A nanobody against the twitching motility protein PilT

A helical tyrosine stands between nonpolar side chains and a patch of lysines on PilT, a twitching motility protein from Rickettsiales. It offers a binder both a ring to lean on and a hydroxyl for hydrogen bonding. All structures and outcomes in this account are computed rather than measured.

Target sequence: MKAVFDTNILIDYLSGNLLTYKELKLYKNPQISIITKMEILVGASKDNQEMIREFLDNFTIINLNEEIAEVTVGIRKEHKIKLPDAIIWATAKYSNSLLITRNTKDFPAQAPDIKIPYNI

Starting nanobody: QVQLVESGGGLVQAGGSLRLSCAASGSSLGLYFMGWYRQAPGKQRELVAAIEFDGDIKYADSVKGRFTISRGNAKNTVYLQMNSLSVEDTAVYYCAAGLFFSPGTVLNPERIKYWGQGTQVTVSS

Here is the predicted structure of the unmutated complex.
């Protein structure tokens, strides 16, 4: 089973969440959207940027392309979710992967391709 | 920017014991696995024991039951208690740290970014 991890999951890991570490270990080749990489790096400080880039090197980075963009448009129209989240979900669909997220507010939790790995 | 400093190596008779210590400095050390690797002359560096971020422990088969890895409460120190030492345990022992979570990757030294300078352990017969 393949997985794309949403930004909030990576933030949980960087905050020391052990349940997040356990979830990440379930996947041989964990993936993130280029959007998630950008969101994480925007929040990095000079003091922790090198560690954060080392952490991000554990993931396969999926770049935005025209196919993902078309899927994003469809998701945005159907679900009315913000564009960054729509791109992240489209990336998971493009990669034939589960989307791993804690965002139950914006993502429909009952969607068959969405996994909520733990509650906070 | 993790820096690692080993101590506790030395000469010991077969059947004896040694305790190695590794002090780490750097930010967010609690997120890192820490472990011990060793390299005998003419051999490749190999895992001895490691503690992952979640506390999961891995041992090489050759040291199970004789060696015990532990980690200090602040997670910036790791220890290796080595009991029932034999000549085959003679090696340079390296402390290591890394940020990775793929299954089995602690077994591959080539993926590990941070290493100490090493401490010699010599077991005499």
């Amino acid at each position: 089973m393949k997985a794309v991890f949403d930004t909030n999951i990576l933030i949980d890991y960087l905050s020391g969440n052990l349940l997040t570490y356990k979830e990440l270990k379930l996947y041989k080749n964990p993936q993130i959207s280029i959007i998630t990489k950008m969101e994480i790096l925007v929040g990095a400080s000079k003091d922790n940027q090198e560690m954060i880039r080392e952490f991000l090197d554990n993931f396969t980075i999926i770049n935005l392309n025209e196919e993902i963009a078309e899927v994003t448009v469809g998701i945005r129209k159907e679900h009315k979710i913000k564009l960054p989240d729509a791109i992240i979900w489209a990336t998971a669909k493009y990669s034939n992967s589960l989307l791993i997220t804690r965002n139950t507010k914006d993502f429909p939790a009952q969607a068959p391709d969405i996994k909520i790995p733990y509650n906070i | 920017q993790v820096q690692l400093v080993e101590s506790g190596g030395g000469l010991v008779q077969a059947g004896g014991s040694l305790r190695l210590s590794c002090a780490a400095s750097g930010s967010s050390l609690g997120l890192y696995f820490m472990g011990w690797y060793r390299q005998a002359p003419g051999k490749q560096r190999e895992l001895v024991a490691a503690i992952e971020f979640d506390g999961d422990i891995k041992y090489a088969d050759s040291v199970k039951g004789r060696f015990t890895i532990s980690r200090g409460n602040a997670k910036n120190t790791v220890y290796l208690q080595m009991n029932s030492l034999s000549v085959e345990d003679t090696a340079v022992y390296y402390c290591a740290a890394g940020l990775f979570f793929s299954p089995g990757t602690v077994l591959n030294p080539e993926r590990i970014k941070y290493w100490g300078q090493g401490t010699q352990v010599t077991v005499s017969s």

Numbering runs sequentially along each chain, without an antibody scheme. The tyrosine is the target's Tyr21, which the nanobody approaches with CDR2 and CDR3, while CDR1 lies against target Met51 and Glu54. Each variant is built on and compared with the current lead, initially the starting nanobody.

Leu99→Arg, in CDR3, is predicted to reduce binding. Leucine rests against target Met51, Glu54 and Phe55, with a backbone hydrogen bond to Asn58. Arginine trades these for a salt bridge to Glu54 in a shifted pose, apparently a poor return for the nonpolar contact.

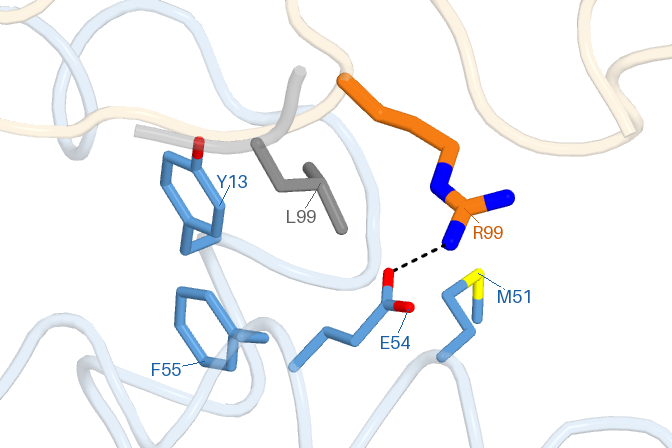
Leu99→Arg, with the old side chain gray, the new one orange, and target Tyr13, Met51, Glu54 and Phe55 blue. In every panel, a dashed line is a polar contact in that particular model; some don't hold up in repeat predictions, and the text doesn't count them.

The Ser28→Phe + Leu99→Met variant should bind more tightly, and it becomes the current lead. In CDR1, serine touches only target Met51, whereas phenylalanine also reaches Asp47 and Asn48. Methionine keeps leucine's contacts and adds target Tyr13. The broader packing seems to outweigh a lost hydrogen bond between binder Gln1 and target Glu50, though neither replacement can be credited alone.

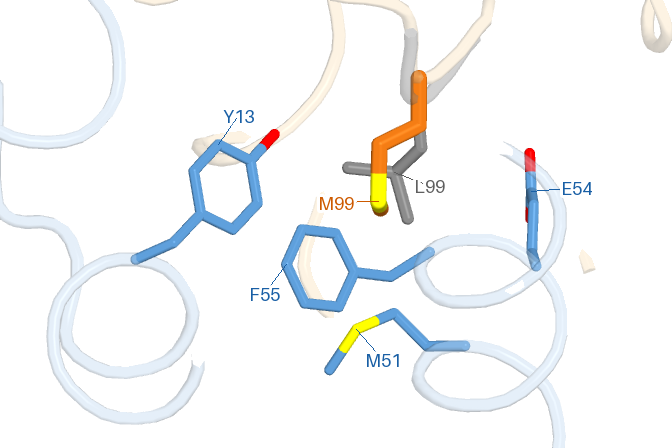
Leu99→Met beside target Tyr13, Met51, Glu54 and Phe55.

With Asp54→Glu, in CDR2, the modelled association is strongly disfavored. The aspartate lies against target Tyr21 and pairs with Lys22 and Lys25; glutamate meets only Leu18 as the nanobody moves. Since the charge is unchanged, side-chain length probably matters here.

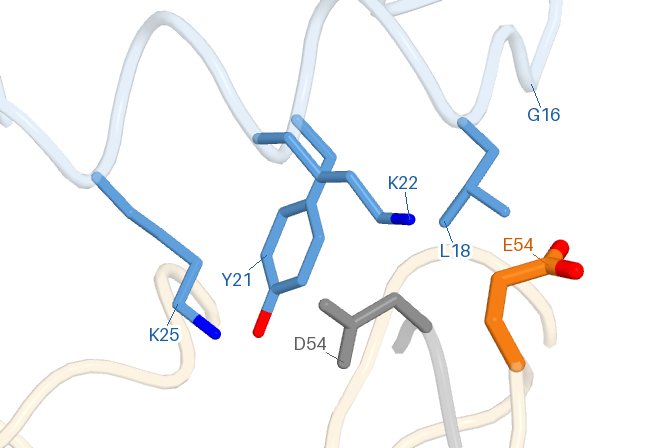
Asp54→Glu near target Leu18, Tyr21, Lys22 and Lys25.

Predicted binding falls sharply with Asp54→Glu + Lys113→Asn. The binder's Lys113, in CDR3, only grazes target Glu54 beforehand. The variant cannot be placed reliably, so its contacts are unknown, but the glutamate alone could account for the fall.

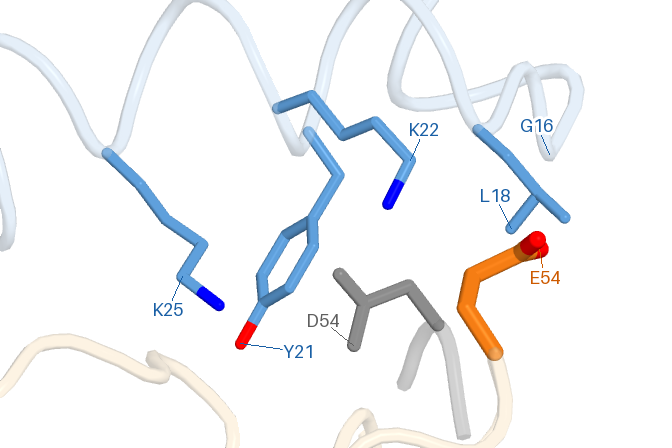
Asp54→Glu laid onto the current lead's pose, near target Tyr21, Lys22 and Lys25.

Compared with the current lead, the binder carrying Phe28→Leu + Phe100→Gly shows a loss of computed affinity. Leucine keeps target Met51 but misses Asp47 and Asn48, and binder Met99 leaves target Tyr13. Position 100, in CDR3, hardly meets the target either way. Reduced packing or a more flexible loop could be responsible.

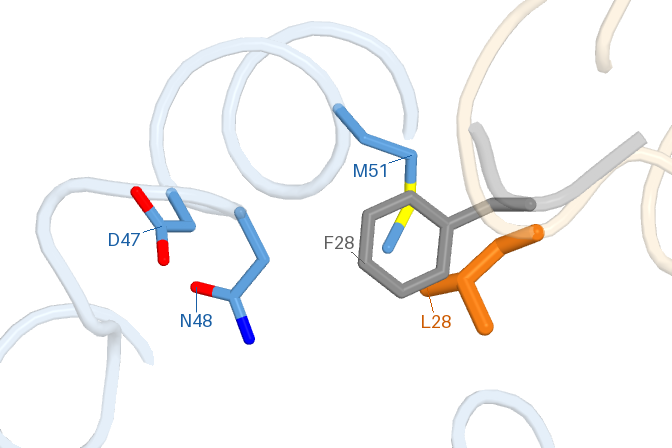
Phe28→Leu beside target Asp47, Asn48 and Met51.

The expected effect of Phe101→Leu, in CDR3, is to weaken binding. The ring occupies a largely nonpolar pocket formed by target Tyr21, Leu24, Pro30, Phe55, Asn58 and Phe59. Leucine makes only a backbone hydrogen bond to Tyr21, suggesting that hydrophobicity without the ring's shape is insufficient.

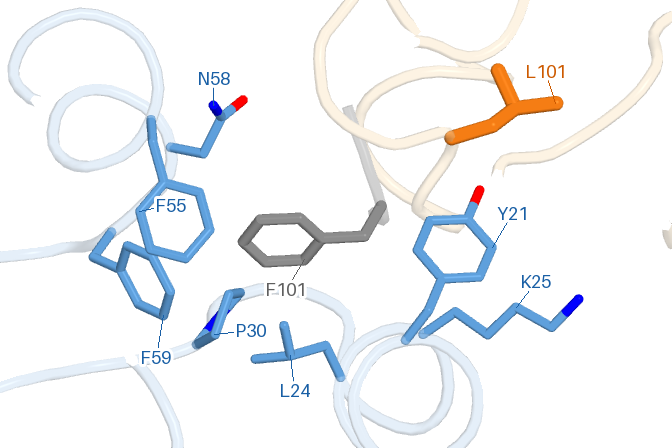
Phe101→Leu among target Tyr21, Leu24, Pro30, Phe55 and Phe59.

The Phe28→Arg + Phe101→Pro variant should bind less tightly than the current lead. Arginine keeps target Met51 and bonds to the backbone of Leu14, but gives up Asp47 and Asn48. Proline touches only Tyr21 of the pocket. Binder Phe100 takes over some of the vacated surface, apparently without making up the difference.

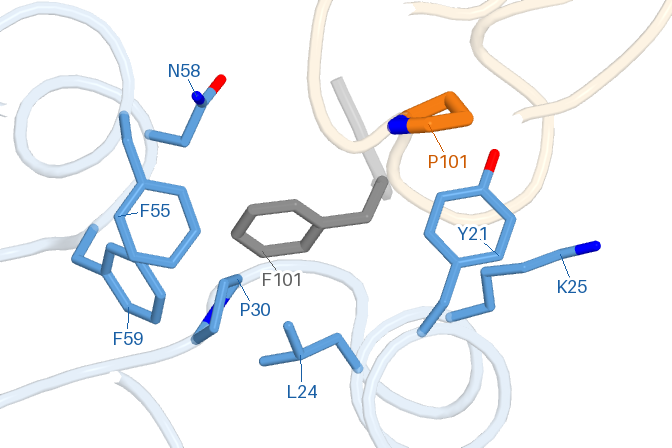
Phe101→Pro among target Tyr21, Leu24, Pro30, Phe55 and Phe59.

For Glu52→Gly + Phe100→Leu, association is predicted to be less favorable. Glycine strips CDR2 of a hydrogen bond to target Tyr21 and a salt bridge to Lys25. Leucine gains contact with target Tyr13, Leu24 and Asn58, while binder Met99 loses its hold on Tyr13 and Asn58. The missing carboxylate is a plausible cause, though it is not isolated.

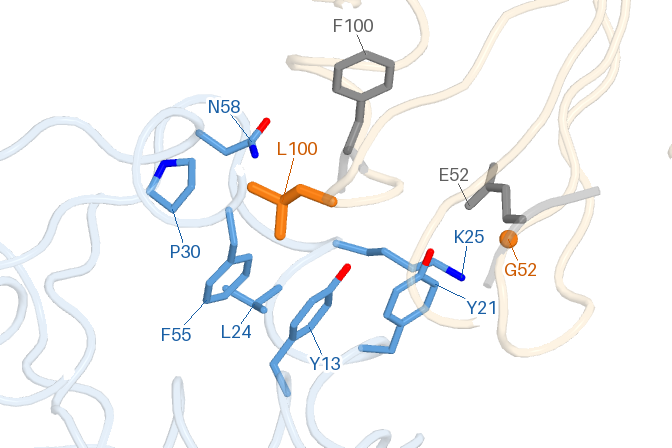
Glu52→Gly + Phe100→Leu with target Tyr13, Tyr21, Leu24, Lys25 and Asn58.

With Glu52→Asp, modelled binding drops steeply. The shorter acid keeps the same interactions with target Tyr21 and Lys25, so local contacts do not explain the result. The pose changes, however, and binder Phe28 leaves target Asp47, Asn48 and Met51. Holding the same partners on a shorter tether may pull CDR1 out of place.

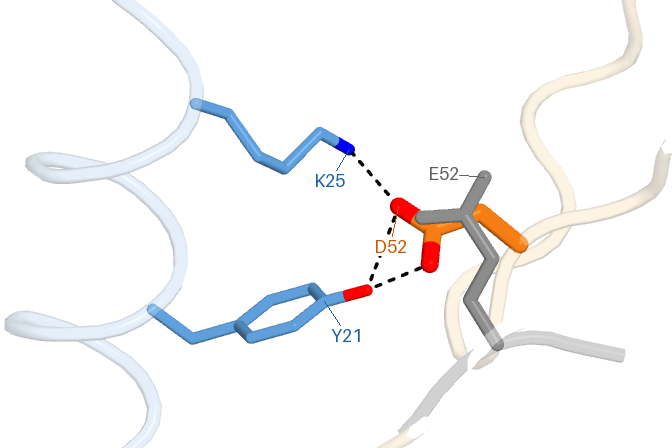
Glu52→Asp beside target Tyr21 and Lys25.

Relative to the current lead, Phe101→Tyr brings a large loss of predicted affinity. Where phenylalanine fills the pocket, tyrosine merely brushes target Asn58, and CDR1 loses contacts as well. A buried hydroxyl needs a hydrogen-bonding partner, which this pocket may not supply.

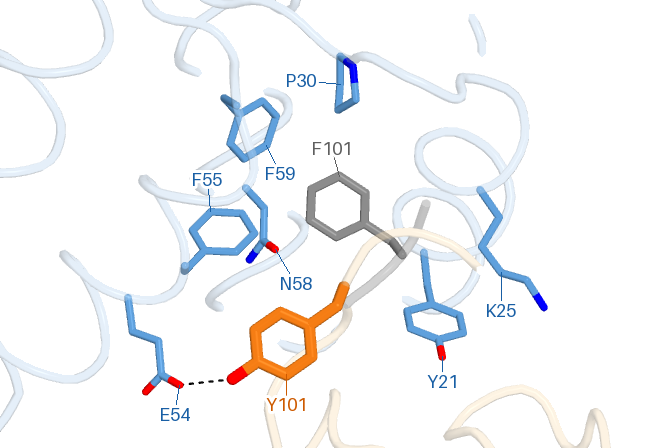
Phe101→Tyr near target Tyr21, Pro30, Phe55, Asn58 and Phe59.

Phe53→Val, in CDR2, is predicted to boost binding, and it is carried forward in the current lead. Phenylalanine spans target Tyr13, Gly16, Leu18 and Tyr21, whereas valine touches only Tyr21. Elsewhere, binder Leu31 settles against target Tyr13 and binder Gln1 regains target Glu50, although binder Phe28 loses target Asp47. The smaller side chain may let its neighbors seat better.

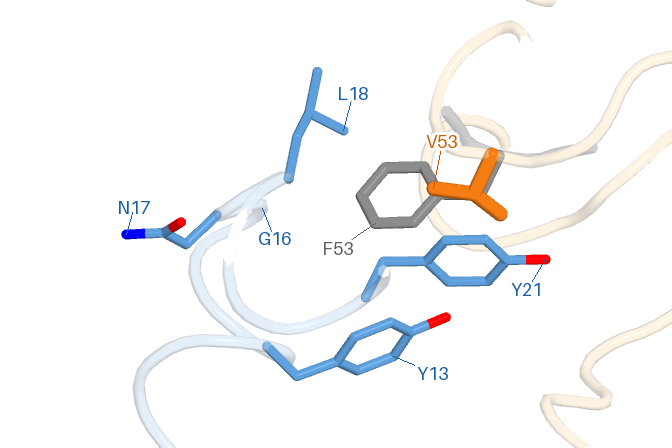
Phe53→Val beside target Tyr13, Gly16, Leu18 and Tyr21.

The Val53→Tyr + Phe101→Ile variant should hold the target less tightly than this new lead. Tyrosine adds contact with target Tyr13 and Leu18, while binder Leu31 loses its packing against Tyr13. Isoleucine scarcely reaches target Lys25 and Asn58. Renewed crowding and a vacated pocket may both contribute.

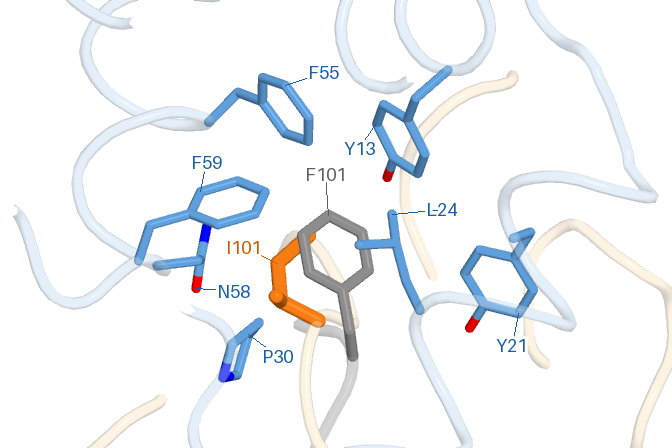
Phe101→Ile among target Tyr13, Tyr21, Leu24, Phe55 and Phe59.

For the binder carrying Tyr32→Arg + Phe101→Met, computed association is heavily disfavored. In CDR1, Tyr32 lies against target Glu54 and hydrogen-bonds to it. Arginine, despite its complementary charge, turns to target Tyr13 and Tyr21 instead. Methionine touches Tyr21 and bonds to Tyr13 through its own backbone, but misses the rest of the pocket.

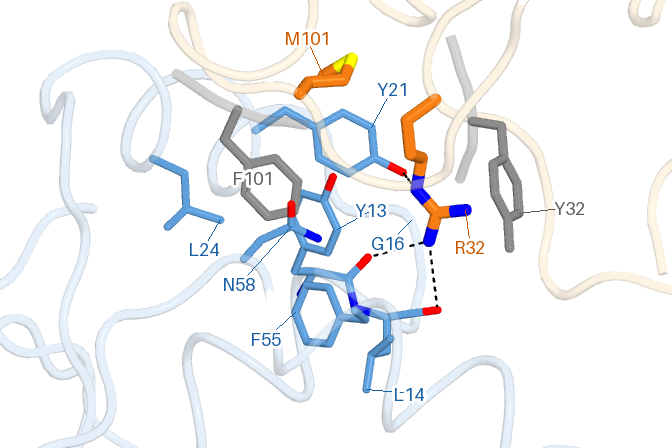
Tyr32→Arg + Phe101→Met with target Tyr13, Tyr21, Leu24 and Phe55.

Expected binding goes far down with Phe28→Ser + Tyr32→Glu, and no trustworthy arrangement of the complex emerges. The replacements remove the rings that meet target Asn48, Met51 and Glu54. An acid placed near Glu54 may also be repelled.

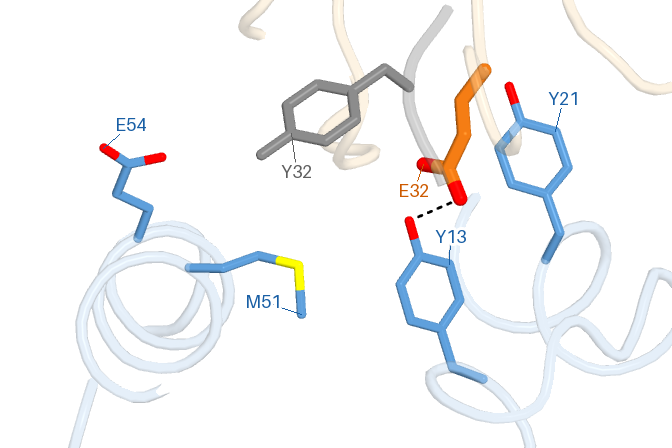
Tyr32→Glu near target Tyr13, Tyr21, Met51 and Glu54.

Against the current lead, Glu52→Asp + Val53→Tyr shows a large loss of modelled affinity. Aspartate still engages target Tyr21 and Lys25, and tyrosine, like valine, rests on Tyr21. Yet the nanobody shifts, drawing its Gln1 from target Glu50 and its Phe28 from target Asn48. This echoes the displacement seen with Glu52→Asp alone.

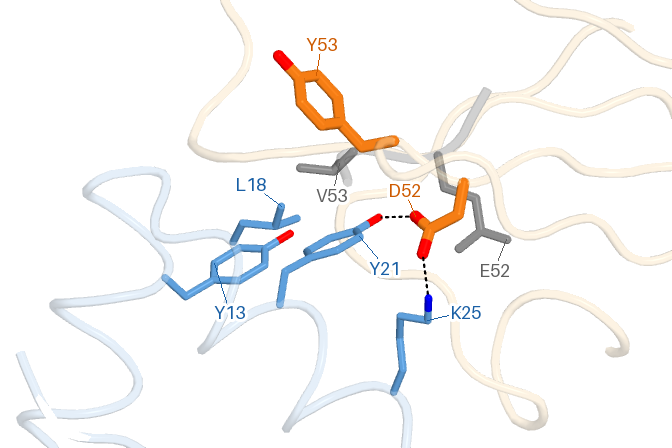
Glu52→Asp + Val53→Tyr with target Tyr13, Leu18, Tyr21 and Lys25.

Phe100→Arg + Ser102→Arg, in CDR3, leaves predicted binding about as it was, and the current lead is retained. Arg100 reaches target Glu54 and forms a salt bridge with Asp57, where phenylalanine made little contact. Position 102 moves its hydrogen bond from the backbone of target Lys28 to that of Asn58 and also meets Pro30. The altered pose costs contacts at binder Gln1 and Phe28, perhaps cancelling these gains.

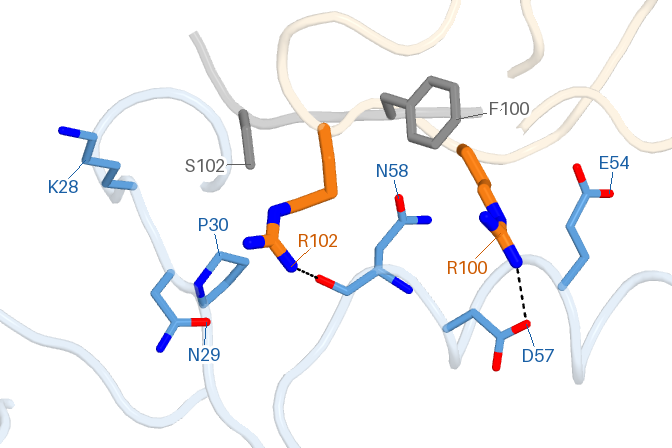
Phe100→Arg + Ser102→Arg with target Lys28, Pro30, Glu54, Asp57 and Asn58.

The Tyr32→Ala + Phe101→Leu variant should bind far less tightly than the current lead. Alanine loses the hydrogen bond to target Glu54, leucine loses most of the pocket, and both end up against target Tyr21 in a changed pose. The setback exceeds that of Phe101→Leu alone, hinting at a role for Tyr32, although that comparison involved an earlier lead.

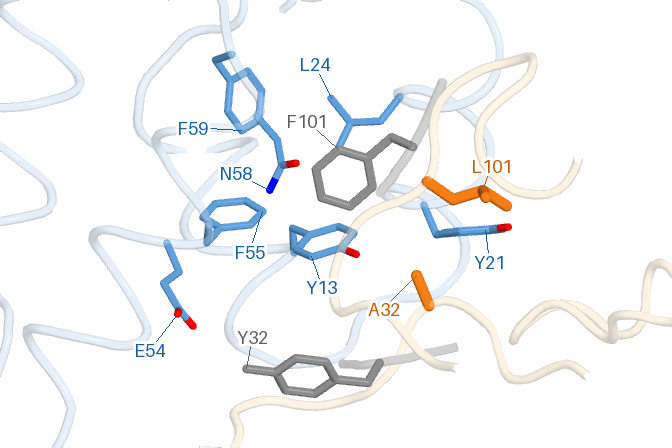
Tyr32→Ala + Phe101→Leu with target Tyr21, Leu24, Glu54, Phe55 and Phe59.

The best design overall carries Ser28→Phe + Phe53→Val + Leu99→Met. It is predicted to bind better than the starting nanobody, and its interface is modelled with moderate confidence.

Final sequence: QVQLVESGGGLVQAGGSLRLSCAASGSFLGLYFMGWYRQAPGKQRELVAAIEVDGDIKYADSVKGRFTISRGNAKNTVYLQMNSLSVEDTAVYYCAAGMFFSPGTVLNPERIKYWGQGTQVTVSS

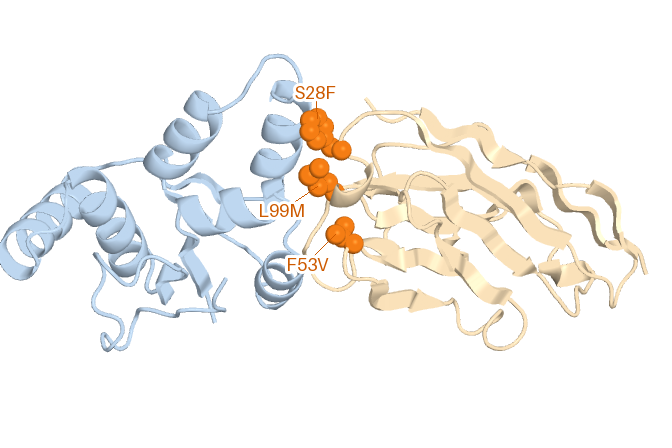
The final complex, with the target pale blue, the binder pale orange, and side chains that differ from the start as orange spheres.

The predictions favor a binder that seats Phe101 among target Tyr21, Leu24, Phe55 and Phe59; every variant with an aliphatic residue, proline or tyrosine there fares worse. Beside this anchor, they favor acids of particular lengths: Glu52 for target Tyr21 and Lys25, and Asp54 for target Lys22 and Lys25. Binder Asp56 also pairs with Lys25 but is never varied. Between the acids at 52 and 54, a compact valine is preferred to an aromatic ring.

Around target Met51 and Glu54, the favored binder presents Phe28 together with a nonpolar Met99 and keeps the hydrogen bond from Tyr32, though the evidence for each comes from paired replacements. The predictions argue against arginine at binder position 99 and against exchanging glutamate and aspartate at 52 or 54. They also advise judging a new salt bridge by the whole interface, since it can arrive with a shifted pose and lost packing elsewhere.